Scientist: The binder covers a patch of pyroglutamyl-peptidase I from Chloroflexota, where a helix bearing leucines and charged side chains meets a strand and neighboring loops.

The target sequence is: MKFLITGFEPFHDHPINPSQLLVESLPDQYLDVQLVKGILPVHHLLGPERLLSLLAGNQPDAVLAFGLAANRTKVSLERVAINLMDYSIADNAGVTVTNRPIDPNGPAAYFSTLPIEQLLSTLVDEEIPTEISLSAGAYLCNQVFYTLMHWVAAQKKRMSAGFIHLPALPEQAARSSGPMPSLPLDYFTRAALLIIDTIILHT

The starting 77-residue minibinder is: SLRFKLDKDKEKEVKDFVKDFEKYMGQPVTLYQDKDGYWVAEFEYDPALSDENKKIQKDAEEKLAKFLREEFGLDVQ

Modelled complex:
Amino acid sequence: MKFLITGFEPFHDHPINPSQLLVESLPDQYLDVQLVKGILPVHHLLGPERLLSLLAGNQPDAVLAFGLAANRTKVSLERVAINLMDYSIADNAGVTVTNRPIDPNGPAAYFSTLPIEQLLSTLVDEEIPTEISLSAGAYLCNQVFYTLMHWVAAQKKRMSAGFIHLPALPEQAARSSGPMPSLPLDYFTRAALLIIDTIILHT
Amino acid sequence: SLRFKLDKDKEKEVKDFVKDFEKYMGQPVTLYQDKDGYWVAEFEYDPALSDENKKIQKDAEEKLAKFLREEFGLDVQ
């Protein structure tokens, strides 16, 4: 059994990204599951392309994509990816995309195929601040989420896949000039392992 | 390999993109200028590569060509 776990490189004025640090903290093998790990560029072309290359090259049984949402207080289980690029800041190549579809021929949205209601209950029972979110934004995180779910929809077999947003880390909050909620990295590591456990039980 | 002309004011942008492509797609690419002033993006050829790895490299070359044409407006050969 093989899971693909992705995070993002640092972007904008953030010297670290909790999703990269989370992915790097996970073992290569967890129970009977191989964890294939990838770090995606914050790049309007190469972020989605790197994801598709990892999917094609590994043919995983499940996919967990993680990203930073610096203003959130809780781990966010994203319900829906929308077919939109509408960047409020430039990507790491200095490019801004305004009000354009990710795929002009694709549907307006895809739902996560993760068991997000059960994941919410499991994570909250473990005292990890968690919510279900109805918007992953319209930047690279949503773009990667939509790209992932579009690929999943084309697969012959059902698979669990989705996107999870992480708050900032305390060291990011300490350096921020304004208020920034944060959670420690070990909360994210525990959440990721609980999510993996739950997906294993559903297969 | 891919061959194209490139205006001097766009050289840094395209070089940076090809470097990012090599880094994130995991396929070594050498970018140089030939005697006629054309830029060449050359993928490393290893005759010991499996048929599967040769296909992966060829697919990457086609993707780079598509990006160069569509995003930078280059006439790629």

How do they meet?

Colleague: Every structure and outcome here is computed, with no experimental confirmation. In the binder's first helix, F17 rests against target H43, L45 and L46, and M25 touches target E49. Binder Y24 lies against target P41 and hydrogen bonds to E9 and, through backbone, R50. In the second helix, K63 forms a salt bridge with target E49, F67 covers L45 and E49, and E71 touches L45.

Scientist: What do K63→R and E71→M do together?

Colleague: They are predicted to be very harmful. The variant has no reliable placement, so the fate of the contacts with target E49 and L45 is unknown. Neither mutation can be blamed alone, and the start remains the incumbent.

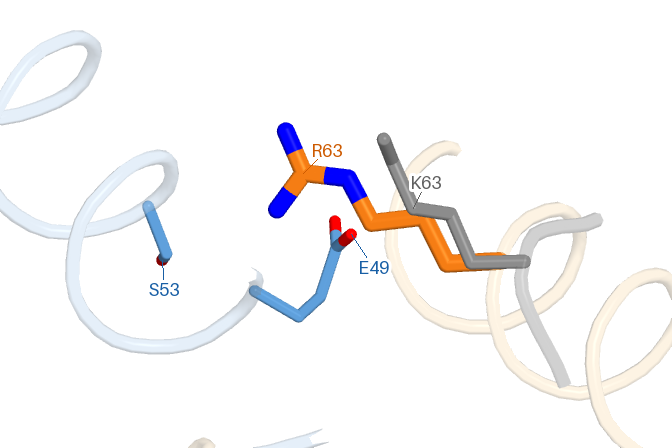
Binder K63→R is shown with the old side chain gray, the new one orange, and target E49 and S53 blue. Throughout, dashed lines are the polar contacts of just the one model drawn; some don't hold up in repeat predictions, and the text doesn't count them.

Scientist: And E71→Y alone?

Colleague: That is predicted to be helpful, and it becomes the incumbent. Tyrosine still touches target L45, perhaps offering the leucine a broader nonpolar face. Elsewhere, binder D20 and K63 gain hydrogen bonds to target H43 and S53 respectively, and binder Y24 reaches H43, while M25 leaves target E49.

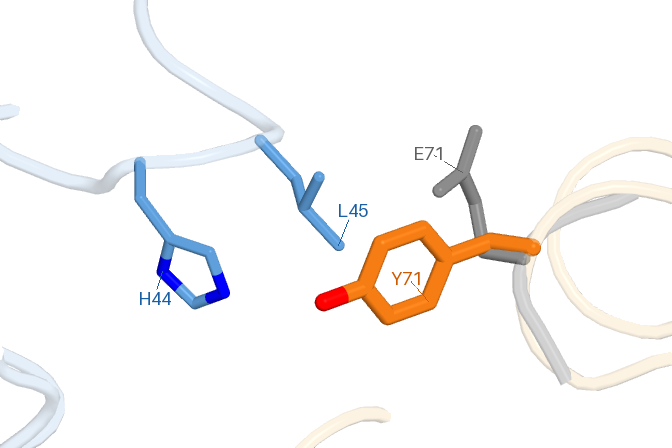
Binder E71→Y appears beside target H44 and L45, with the old binder laid onto the new pose.

Scientist: What about F67→W, in the second helix?

Colleague: It is predicted to be severely harmful and is dropped. Phenylalanine lies against target L45, L46 and E49, whereas the tryptophan variant finds no dependable docking position. The larger ring may fit poorly.

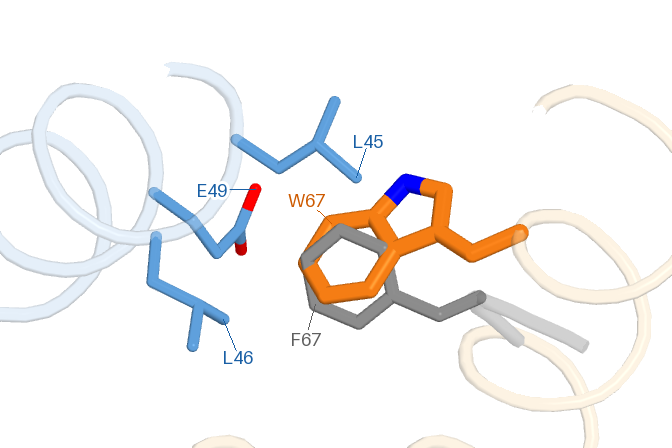
Binder F67→W is shown with target L45, L46 and E49.

Scientist: How does Y24→W fare in the first helix?

Colleague: This mutation is predicted to be helpful and is kept. Tryptophan gives up the hydrogen bond to target E9 and contact with H43 and L46, but spreads across E9, I39, L40, P41 and R50, retaining the backbone bond. Its double ring plausibly suits this wider surface. Binder Y71 now touches and hydrogen bonds to target H44, and M25 regains E49, although the new bonds from binder D20 and K63 disappear.

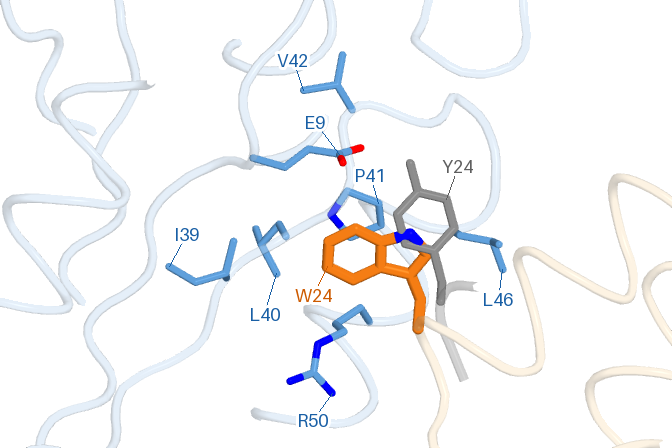
Binder Y24→W is shown among target residues including E9, I39, L40, P41 and R50.

Scientist: With W24 in place, what does F67→W do?

Colleague: It is predicted to be very harmful, so phenylalanine stays. Both rings touch target L45, L46 and E49, and binder M25 adds contact with L46. The contacts don't explain the setback.

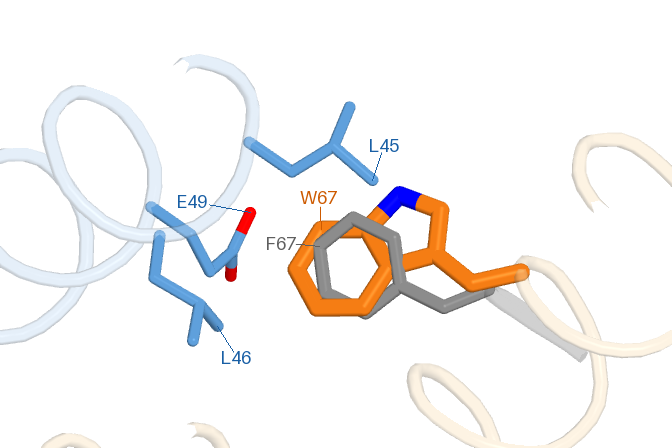
Target L45, L46 and E49 are drawn around binder F67→W.

Scientist: What about K19→A in the first helix, with G26→E in the following loop?

Colleague: The pair is predicted to be helpful, and both join the incumbent. Position 19 has no lasting target contact before or after. Glycine 26 also had none, but glutamate forms a salt bridge with target R50. That charge pairing is a plausible contributor, though this variant doesn't separate the mutations.

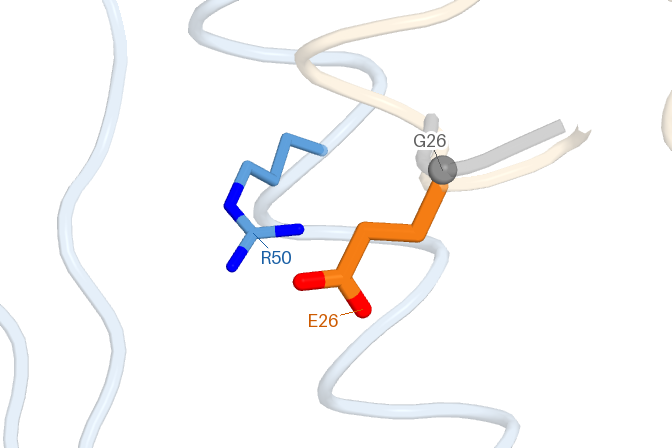
Binder G26→E is shown beside target R50.

Scientist: And E22→Q with W24→Y, both in the first helix?

Colleague: Together they are predicted to be strongly harmful, and neither is kept. Position 22 makes no consistent target contact either way. Tyrosine recovers the hydrogen bond to target E9 and touches L46, but stops packing against I39, L40 and R50. The lost coverage may outweigh the bond, though E22→Q could contribute.

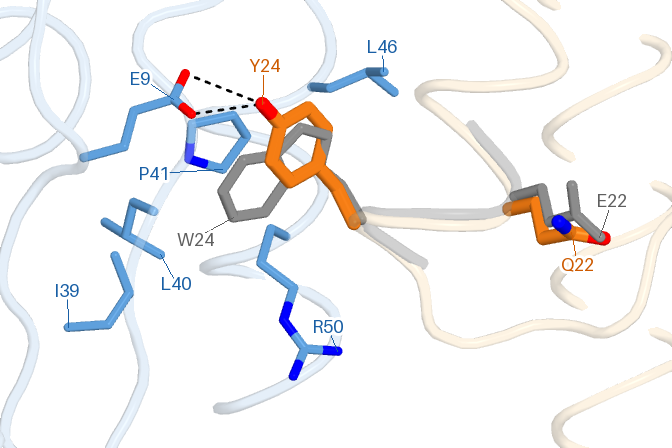
Binder W24→Y and E22→Q appear with target E9, I39, L40, P41, L46 and R50.

Scientist: How does F67→W fare now that the binder carries A19 and E26?

Colleague: Here it is predicted to be harmful, though less so than before, and the incumbent stands. Tryptophan adds target L46 to phenylalanine's L45 and E49 contacts, and binder M25 also reaches L46. The extra contact leaves the decline unexplained.

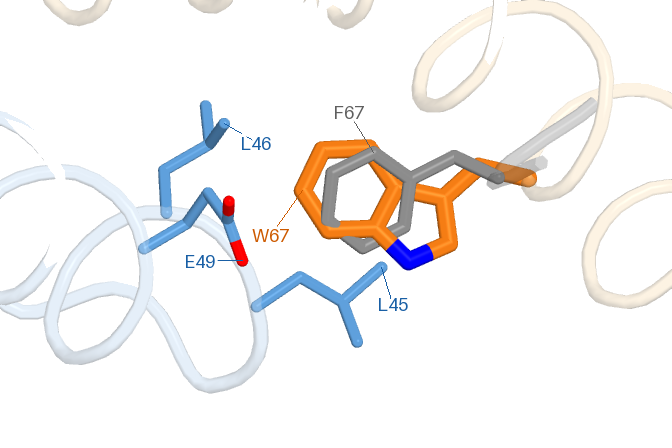
Binder F67→W is drawn beside target L45, L46 and E49.

Scientist: What happens with F67→S and Y71→Q?

Colleague: That variant is predicted to be very harmful and is set aside. Serine only grazes target L45 and loses E49, while glutamine keeps L45 but loses H44. Replacing both rings with smaller polar groups probably leaves the leucine poorly covered, but their individual effects are unresolved.

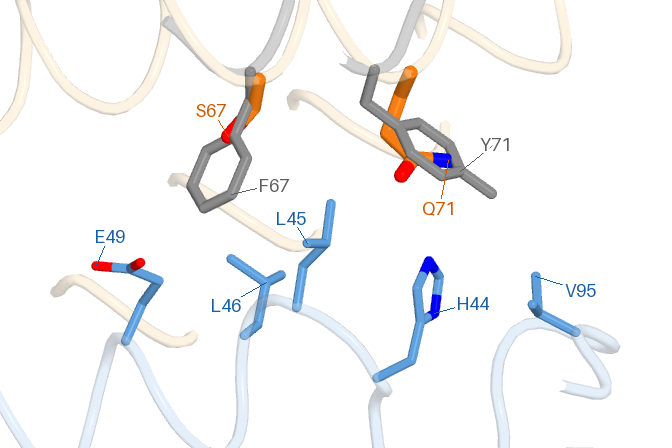
Binder F67→S and Y71→Q appear with target H44, L45, L46, E49 and V95.

Scientist: And W24→S with Y71→L?

Colleague: These are predicted to be severely harmful, leaving the incumbent unchanged. They remove the rings that met target I39 through P41 and H44, and no trustworthy arrangement emerges from which to read new contacts.

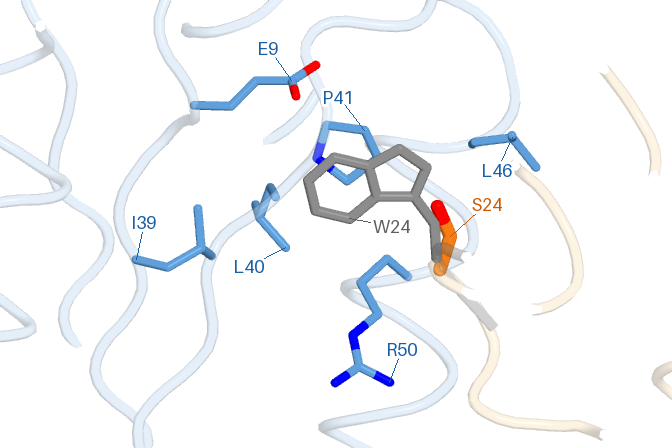
Binder W24→S is shown with target E9, I39, L40, P41, L46 and R50.

Scientist: What does the reversion Y71→E do?

Colleague: It is predicted to be harmless, leaving things about level, and the incumbent keeps tyrosine. Glutamate still touches target L45 but loses the packing and hydrogen bond with H44. Those contacts therefore seem dispensable in this background, despite tyrosine's earlier advantage.

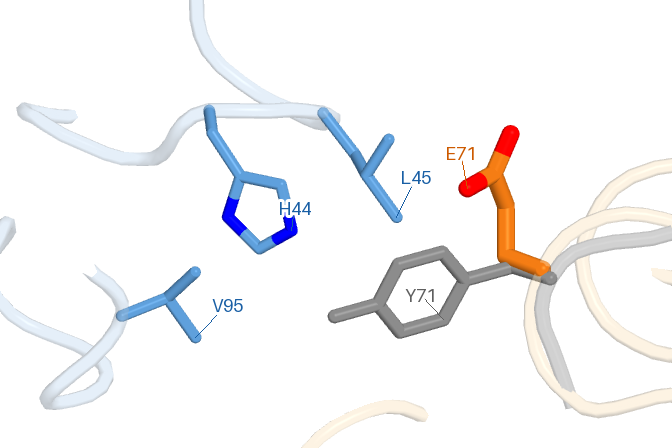
Binder Y71→E appears beside target H44, L45 and V95.

Scientist: What about F17→I, in the first helix?

Colleague: Isoleucine is predicted to be very harmful and is not adopted. Phenylalanine covers target H43, L45 and L46, while isoleucine merely brushes H43 and L46. The shorter, branched side chain probably cannot span the patch. Binder F67 picks up L46, but Y71 loses its hydrogen bond to target H44.

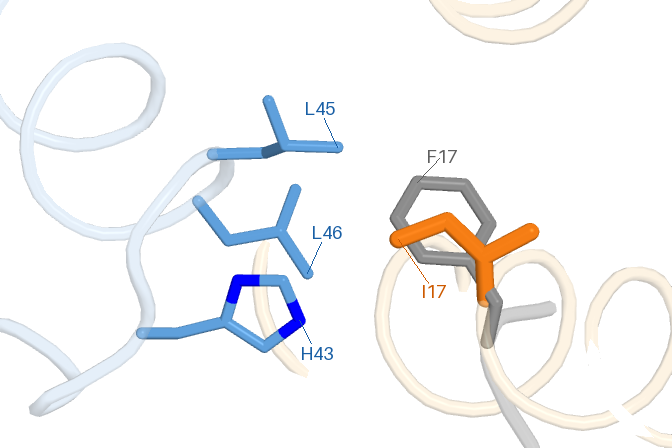
Binder F17→I is shown with target H43, L45 and L46.

Scientist: And E26→Q in the loop?

Colleague: That is predicted to be harmful, so glutamate stays. The salt bridge to target R50 fades to a glancing contact, and binder W24 and M25 stop packing against that arginine. Glutamine is similar in size but neutral, suggesting that the charge helps hold R50 against the binder.

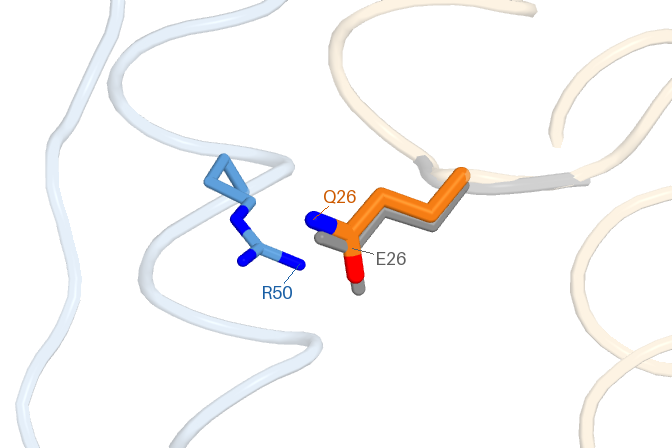
Target R50 is drawn beside binder E26→Q.

Scientist: How does Y71→L fare by itself?

Colleague: It is predicted to be strongly harmful and is discarded. Leucine keeps target L45 but loses H44, while binder F17 slips off L45 and F67 gains L46. Glutamate lost H44 harmlessly, so disturbed packing around L45 is a likelier explanation.

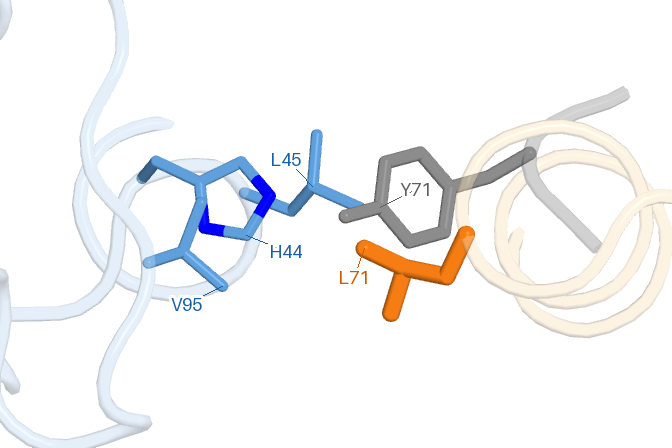
Binder Y71→L appears with target H44, L45 and V95.

Scientist: What about W24→I?

Colleague: This is predicted to be very harmful, and tryptophan remains. Isoleucine keeps target P41 and the backbone bond, but trades packing against E9, I39, L40 and R50 for H43 and L46. Binder E26 loses its salt bridge, and M25 leaves target E49 and R50. Restored hydrogen bonds from binder D20 and K63 apparently cannot compensate.

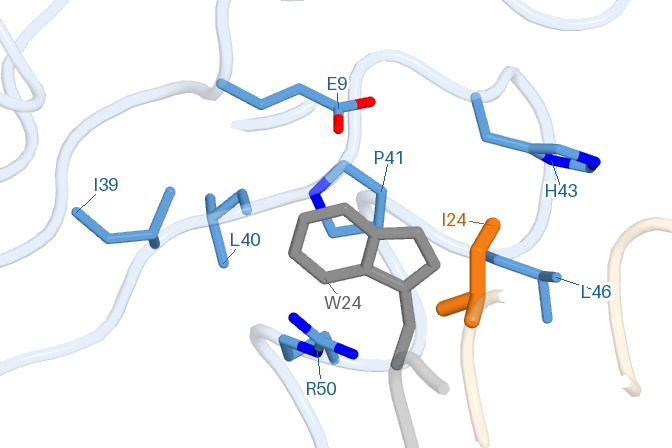
Binder W24→I is shown among target E9, I39, L40, P41, H43, L46 and R50.

Scientist: And F67→R?

Colleague: Arginine is predicted to be severely harmful and is rejected. It forms a salt bridge with target E49 but gives up the ring's packing against L45 and E49. A charge pair seems a poor substitute for nonpolar cover here.

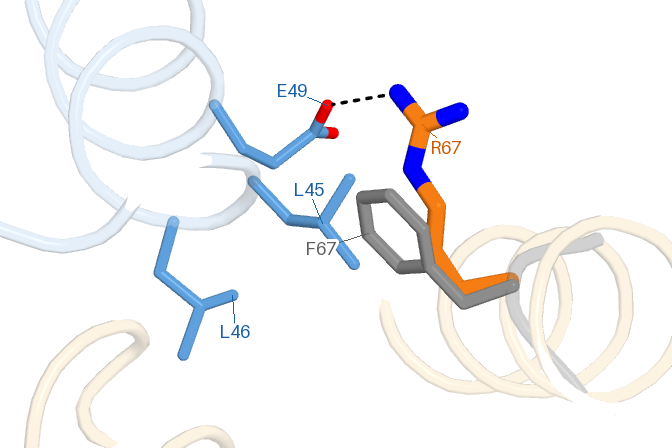
Binder F67→R appears beside target L45, L46 and E49.

Scientist: Which design is best overall?

Colleague: The incumbent carrying K19→A, Y24→W, G26→E and E71→Y is predicted to be far better than the start, with a confidently modelled interface.

Its sequence is: SLRFKLDKDKEKEVKDFVADFEKWMEQPVTLYQDKDGYWVAEFEYDPALSDENKKIQKDAEEKLAKFLREYFGLDVQ

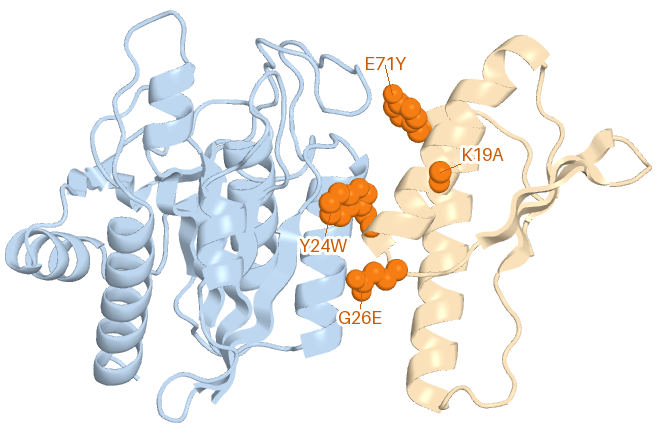
The whole final complex shows the target in pale blue and the binder in pale orange, with side chains that differ from the start as orange spheres.

Scientist: So what does this target want from a binder?

Colleague: The predictions favor an aromatic center with charged partners beside it. That means phenylalanines at binder positions 17 and 67 around target L45, tryptophan at 24 reaching target I39 through P41, and glutamate at 26 pairing with target R50. Binder M25 and K63 meet target E49, though neither is varied alone. Position 71 accepts tyrosine or glutamate, but leucine fares badly.

The predictions argue against shrinking the rings at 17 or 24, neutralizing 26, or putting tryptophan or arginine at 67, even when the replacement adds a contact or a salt bridge.